Design review of a minibinder against a DUF6950 domain-containing protein

The starting design was an 80-residue minibinder that sat against a DUF6950 domain-containing protein, of which the sequence here may be a single domain. All structures and binding outcomes below came from computer prediction, and none was measured in an experiment.

Target sequence: MRHRDWTTRLNDVIKAAQGRPFSWGEFDCCLFAADCSNAVCGVDPAEQYRGSYKTEAGAKRALKRRHGSLEAAWDACFARVAVPFIQRGDVVMYEAPAGRSMAVFWAGDYWATTDDGVARVVCEPLSAWRVE

Starting binder sequence: DIEIDVNINTKYNFVRITYRDGKTKIYKLDFGSDPSSEKLSKKEVKLLLSHLEKIRDNPEEYGLSKKEYELLYKFVKKNQ

Backbone model:
């Protein structure tokens, strides 16, 4: 169930994230998406992962050990939605140059971590989840 | 305490309204090109206009681009 003020909470998370440096295990593409999900509905798909890895390889090992895949971690918390039905506050998976990454749909755009911080990205969603 | 949550999809041309009781309704953004399309009720128009007036100055802070806001406003006005 989304919070009554979920739009204000999500806006605050995205604004705060724009000044935040990338750091594996502290603030990365999956943790940003989970921060957004937590703001929207109080469910954190990354709860067990935060601070448990410090590198990209560590992140991949943690995912394999706990859920098996990034998709499985998100499936454990939320239902899938078809790409046409993505709406504000939903989270998507897309193919980034460095591999599969997560984004949130907000204000007409997808938002994700990039080399320059959290920013708008152009993506074609592979999978999407209804955050609620 | 009745609350509307409104989502517009410009790529696939629909508006989704979610009421506080969890019920959802989906409307086409066809602007009359399909006469079988379901129309907003007078009650829904009133609630949507009230919401749109509250967020008019800063729709992006509520997760709607300016383009999405304008299309939604136009859609609601055609149903008035």
């Amino acid at each position: 169930m989304r919070h009554r003020d979920w739009t204000t909470r999500l806006n605050d998370v995205i604004k705060a994230a724009q000044g935040r440096p990338f750091s594996w295990g502290e603030f990365d593409c999956c943790l940003f998406a989970a921060d957004c999900s937590n703001a929207v509905c109080g469910v954190d798909p990354a709860e067990q992962y935060r601070g448990s890895y410090k590198t990209e390889a560590g992140a991949k090992r943690a995912l394999k050990r706990r859920h098996g895949s990034l998709e499985a971690a998100w499936d454990a918390c939320f239902a899938r939605v078809a790409v046409p039905f993505i709406q504000r506050g939903d989270v998507v998976m897309y193919e980034a140059p460095a591999g599969r990454s997560m984004a949130v749909f907000w204000a007409g755009d997808y938002w994700a971590t990039t080399d320059d911080g959290v920013a708008r990205v152009v993506c074609e969603p592979l999978s999407a989840w209804r955050v609620e | 305490d009745i609350e509307i949550d409104v989502n517009i999809n410009t790529k696939y041309n629909f508006v989704r309204i979610t009421y506080r009781d969890g019920k959802t309704k989906i409307y086409k953004l066809d602007f009359g090109s399909d006469p079988s399309s379901e129309k907003l009720s007078k009650k829904e128009v009133k609630l949507l206009l009230s919401h749109l007036e509250k967020i008019r100055d800063n729709p992006e802070e509520y997760g709607l681009s300016k383009k999405e806001y304008e299309l939604l406003y136009k859609f609601v006005k055609k149903n008035q």

The binder's first strand ran along the target's P84–R88 loop, with D5 forming a salt bridge to R88 and V6, N7 and N9 making hydrogen bonds. Binder residues Y12 and F14 lay against target P84, and F14 also against F85. A binder loop spanning E60 to L64 met target R88 and A107. Two binder arginines sat near like charges, R16 by target R130 and R20 by target R4. Every edit below is to the binder, and the starting design served as the first lead.

1. D1E gave a candidate likely on par with the current lead. At the binder's N-terminus, D1 had only grazed target R4, and the longer glutamate found no lasting partner. Binder R20 came to rest against R4, with no evident benefit. The edit was not kept.

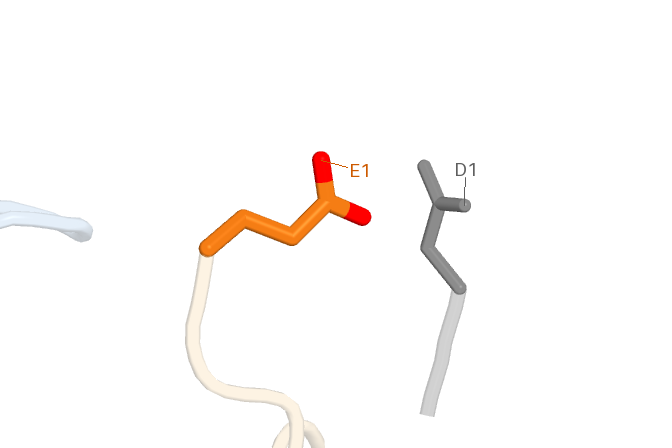
D1E, with the old binder laid onto the new pose and the old side chain gray and the new orange; target residues, blue in these close-ups, are too distant to appear here. These views use one predicted model apiece and draw its polar contacts as dashes; only those that persist from model to model count as bonds in the text.

2. With E61D, the predicted association with the target seemed to hold. This loop residue had brushed target T7, N11 and W106, and the shorter aspartate did the same while also skimming K15. Binder D5 gained a salt bridge to target R2, but the lead stayed unchanged.

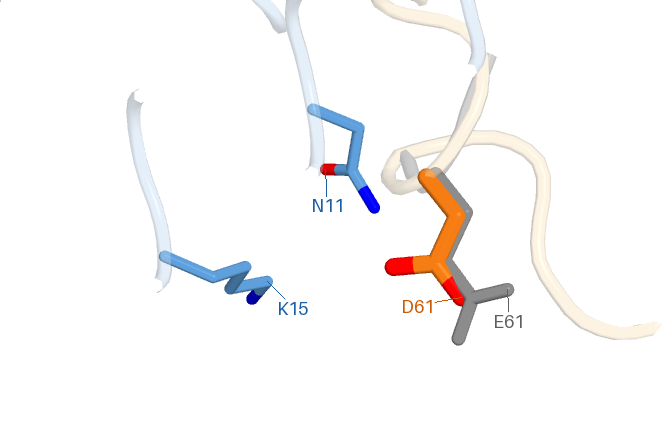
E61D beside target N11 and K15.

3. Incorporating V6A and R16N was predicted to boost affinity. Position 6, in the first strand, kept its backbone hydrogen bond to target R88, which needs no particular side chain. In the second strand, neutral N16 lightly touched target Q87 and removed the positive charge near R130. Binder I26 also settled against target F85, and R20 against R4. Relief of repulsion is a plausible explanation, though neither edit was tested alone. Both were carried forward.

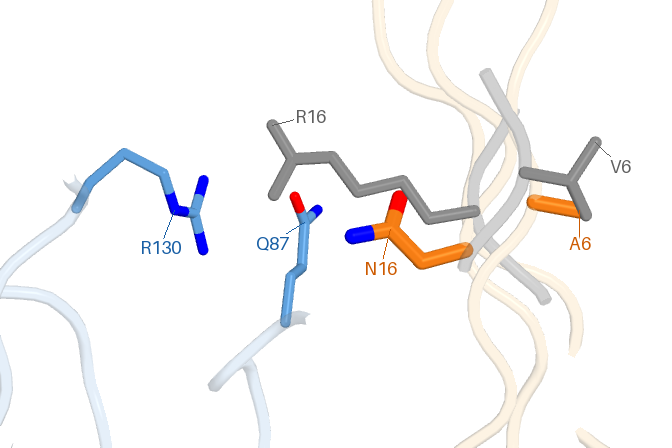
R16N and V6A, with target Q87 and R130.

4. Versus the current lead, the candidate with N9R and E61W was predicted to bind far worse. N9, in the first strand, had hydrogen-bonded to the backbone of target P84, while E61 had been peripheral. The variant could not be placed reliably on the target, so its contacts are unknown. A long arginine may not reproduce asparagine's short-range bond, but the bulky tryptophan could also have been responsible. Both were dropped.

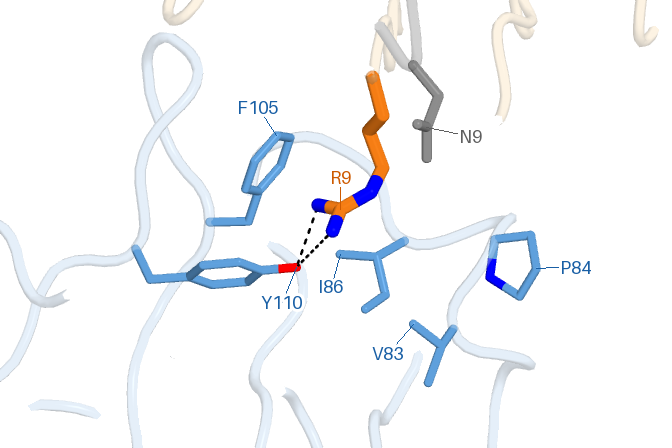
N9R among target V83, P84, I86, F105 and Y110.

5. Y62M with E68Y gave what was likely a much poorer binder than the current lead. The backbone of loop residue Y62 had bonded to target R88, and E68, in the second helix, to the backbone of target G108. No dependable binding arrangement emerged. Methionine retains the same backbone groups, so any harm at 62 was probably indirect, while tyrosine at 68 may have forfeited the carboxylate's bond. Neither edit was kept.

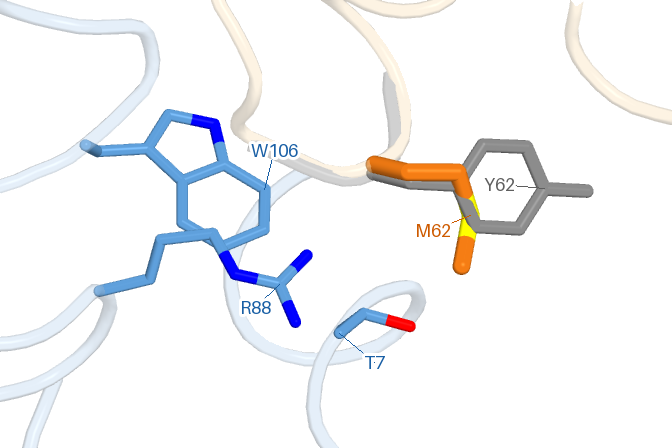
Y62M near target T7, R88 and W106.

6. With D5W and G63Q, the modelled association seemed to deteriorate sharply. D5 had supplied the salt bridge to target R88, and G63 a backbone-to-backbone hydrogen bond with target A107. The prediction gave no trustworthy complex. Tryptophan cannot replace the negative charge, and glutamine adds a side chain where the loop approached the target closely. Either could account for the loss, and the lead stood.

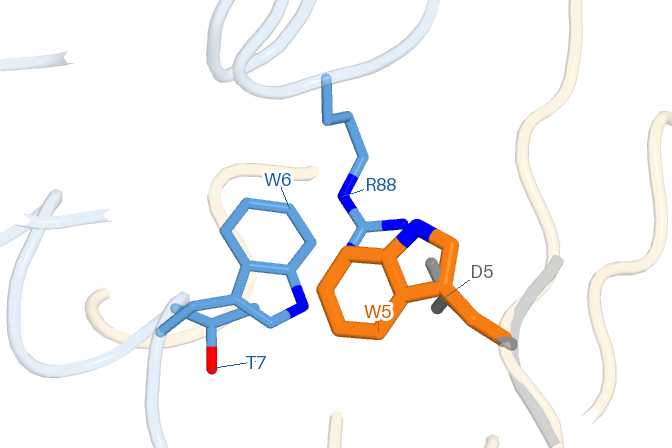
D5W on the variant laid onto the earlier design's pose, with target W6, T7 and R88.

7. Incorporating Y12I and G63W was expected to reduce affinity greatly. Loop residue Y12 had rested its ring on target P84, a common favorable pairing that isoleucine cannot fully copy. Tryptophan replaced the smallest residue with the largest at the backbone contact with target A107. The binder's placement was uncertain, leaving lost packing and crowding as possible causes. The pair was set aside.

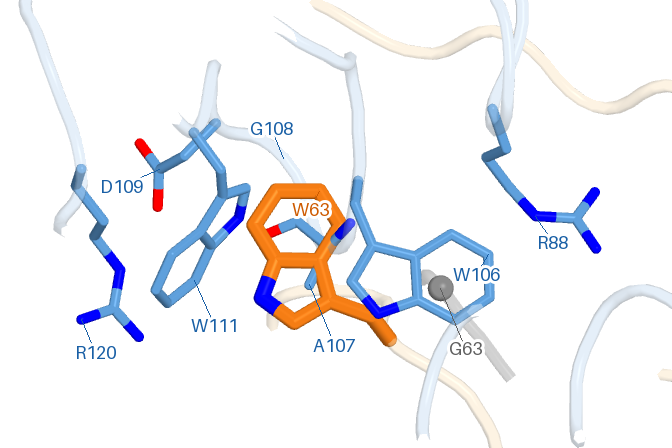
G63W on the variant laid onto the earlier design's pose, with target R88, W106, A107, G108, D109, W111 and R120.

8. Versus the current lead, E61T was predicted to bind about equally well. Threonine made the same glancing contacts with target T7, N11 and W106 as glutamate. Together with the aspartate result, this suggested that neither the charge nor the length of glutamate mattered much here. E61 was retained.

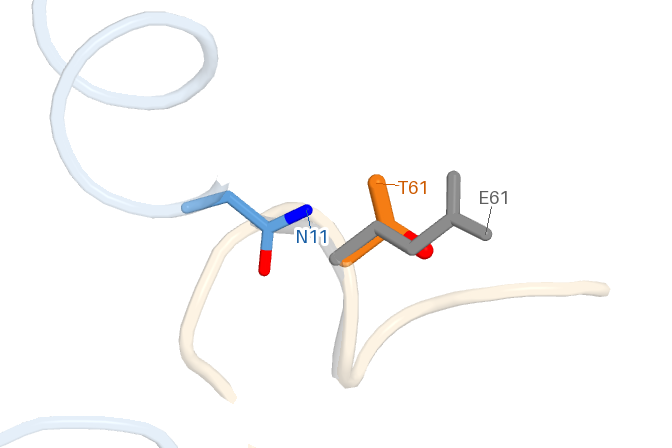
E61T beside target N11.

9. L64Y gave what was likely a far better binder than the current lead. Leucine in this loop had only leaned against target R88, whereas tyrosine both lay against it and hydrogen-bonded to it. An aromatic ring with a polar tip suits arginine's flat, charged end, which probably explains the gain. Elsewhere, binder I2 gained a backbone bond to target R4 and contact with W6, and binder E60 met target A107. Binder N7 lost a hydrogen bond to R88, and binder K11 a salt bridge to target E124. This candidate became the lead.

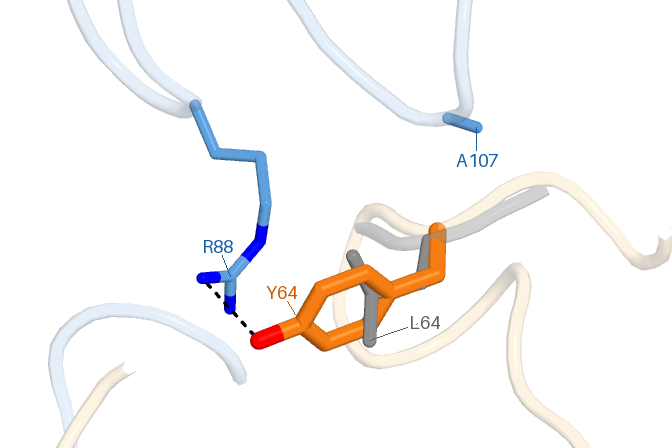
L64Y with target R88 and A107.

10. With N9F and G63K, the predicted association seemed to weaken severely. Phenylalanine has no polar group to replace N9's bond to the backbone of target P84, and lysine put a long, positive side chain at the contact with A107, near R88. No reliable complex was obtained. Every replacement of G63 had now fared badly, but always alongside another edit, so the need for glycine remained an inference. The lead was unchanged.

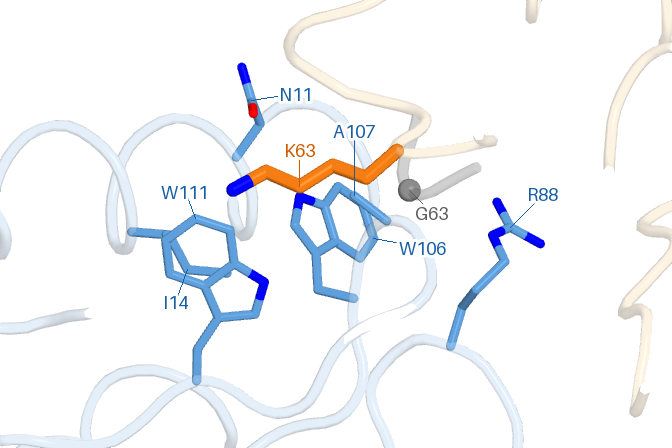
G63K on the variant laid onto the earlier design's pose, with target N11, I14, R88, W106, A107 and W111.

11. Incorporating E60T and Y64F was predicted to reduce affinity. T60 stayed against target A107, as glutamate had. F64 still lay against target R88 but, lacking the hydroxyl, lost the hydrogen bond. Binder N7 regained its bond to R88, while binder D1 and I2 lost their contacts with target R4 and W6. The result fits a useful role for the tyrosine hydroxyl, although E60T may have contributed. Neither was adopted.

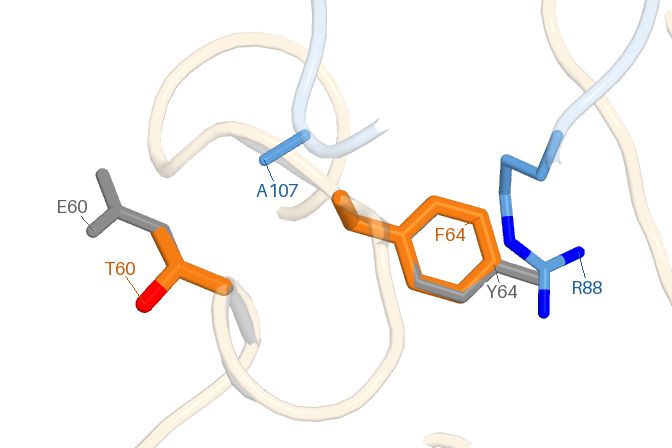
E60T and Y64F with target R88 and A107.

12. Versus the current lead, D5P with A6E was modelled as binding far worse. P5 traded the salt bridge to target R88 for a backbone hydrogen bond. E6 kept its own backbone bond, formed salt bridges to target R2 and R88, and touched Q87. Binder N7 gained a bond to the backbone of target I86, while the D1 and I2 contacts were lost. These contacts do not readily explain so large a drop. Proline may have distorted the strand, or the charge may have been better placed at position 5. Both edits were discarded.

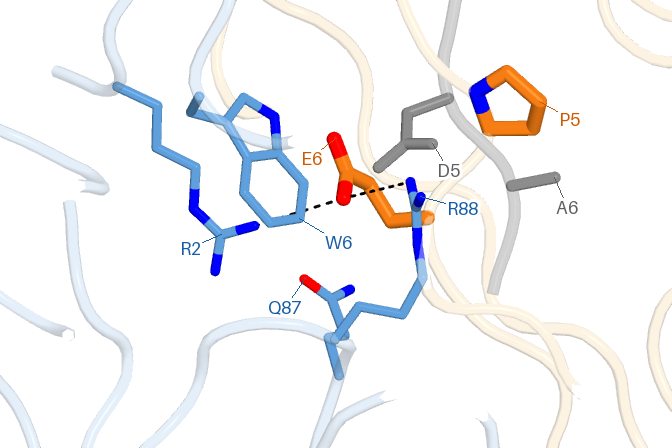
A6E and D5P with target R2, W6, Q87 and R88.

13. I2E with N16Q gave a likely better binder than the current lead. Near the N-terminus, E2 gave up isoleucine's backbone bond to target R4 and its contact with W6. Where N16 had only skimmed target Q87, glutamine, one carbon longer, lay against F85 and Q87 and hydrogen-bonded to Q87 and the F85 backbone. That added reach is the more plausible source of the gain, though the edits were not separated. Both were carried forward.

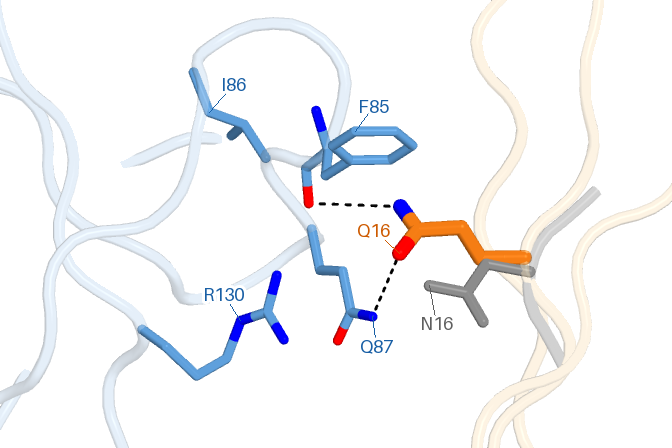
N16Q with target F85, I86, Q87 and R130.

14. With Q16A, the computed association seemed to deteriorate. Alanine lost both hydrogen bonds and the contact with target F85, and only grazed Q87. Binder I26, in the third strand, also came away from F85. This single edit showed that the glutamine side chain contributed to predicted binding, perhaps partly by holding its neighbor in place. Q16 stayed.

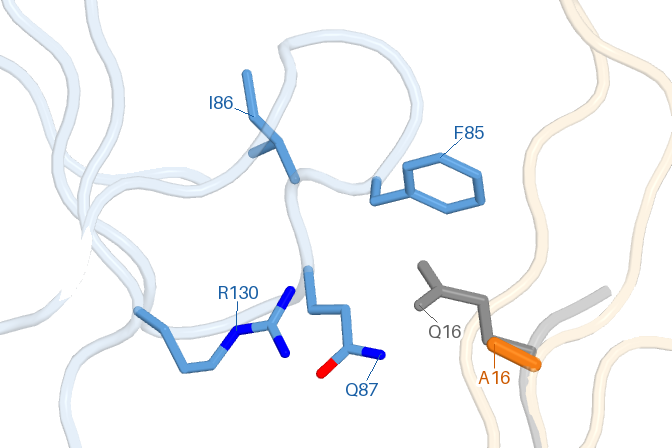
Q16A with target F85, I86, Q87 and R130.

15. Incorporating I26K and Y64I was expected to cut affinity steeply. I26 had provided a nonpolar surface for target F85, and lysine brought a charge to that spot. Isoleucine at 64 had neither the ring nor the hydroxyl with which tyrosine had engaged target R88. The complex could not be modelled with confidence, and the two effects could not be told apart. The lead stood.

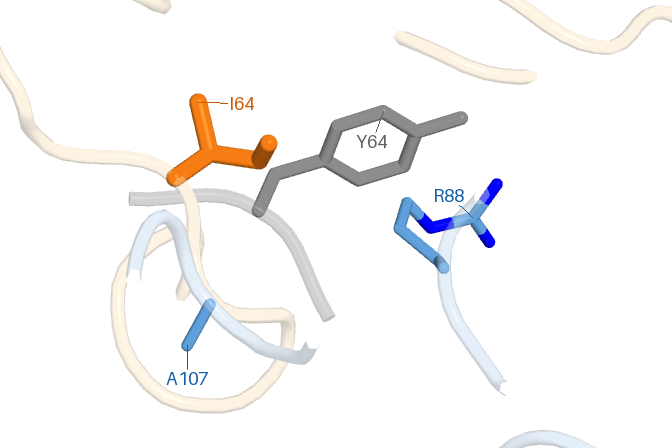
Y64I on the variant laid onto the earlier design's pose, with target R88 and A107.

16. Versus the current lead, Q16Y with E68Y was predicted to bind far worse. Y16 still touched target F85 but lost both hydrogen bonds and the contact with Q87. Y68 merely brushed target F105 and G108, without glutamate's bond to the G108 backbone. Binder A6 lost its backbone bond to R88, and new links from binder N7 to target Q87 and binder K11 to target E124 did not compensate. The rings appeared to be poor substitutes for well-placed polar groups, and neither was kept.

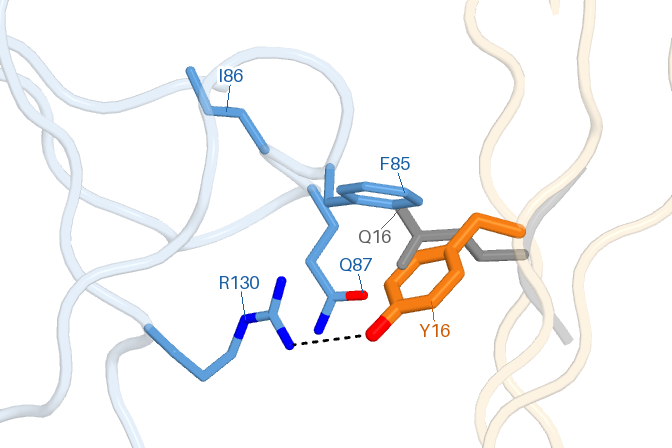
Q16Y with target F85, I86, Q87 and R130.

The best design overall was candidate 13, which differed from the start by I2E, V6A, R16Q and L64Y. It was predicted to bind far better than the starting design, through a confidently modelled interface.

Final binder sequence: DEEIDANINTKYNFVQITYRDGKTKIYKLDFGSDPSSEKLSKKEVKLLLSHLEKIRDNPEEYGYSKKEYELLYKFVKKNQ

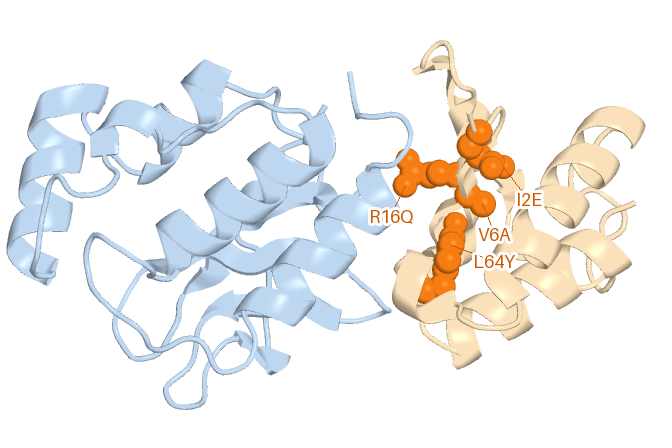
The whole final complex, with the target pale blue, the binder pale orange and the side chains that differ from the start as orange spheres.

The predictions favored a binder that surrounds target R88 and follows the loop leading up to it. At R88, that meant an acidic side chain at binder position 5, hydrogen bonds from N7 and the backbones of 6 and 62, and tyrosine at 64, the single edit with the largest predicted gain. At target F85 and Q87, they favored a neutral amide with glutamine's reach at binder position 16. Binder Y12, F14 and I26 supplied aromatic or nonpolar cover for target P84 and F85, with N9 bonding to the P84 backbone. At target A107 and G108, the favored binder residues were glycine at 63 and glutamate at 68.

Binder positions 1 and 61 tolerated modest changes, and the contacts made by I2 appeared dispensable. The predictions argued against shortening Q16 to alanine. Less directly, because the evidence came from paired edits, they also argued against a positive charge near target R130, proline at binder position 5, larger residues at 9 or 63, tyrosine at 16 or 68, lysine at 26, and losing the hydroxyl at 64.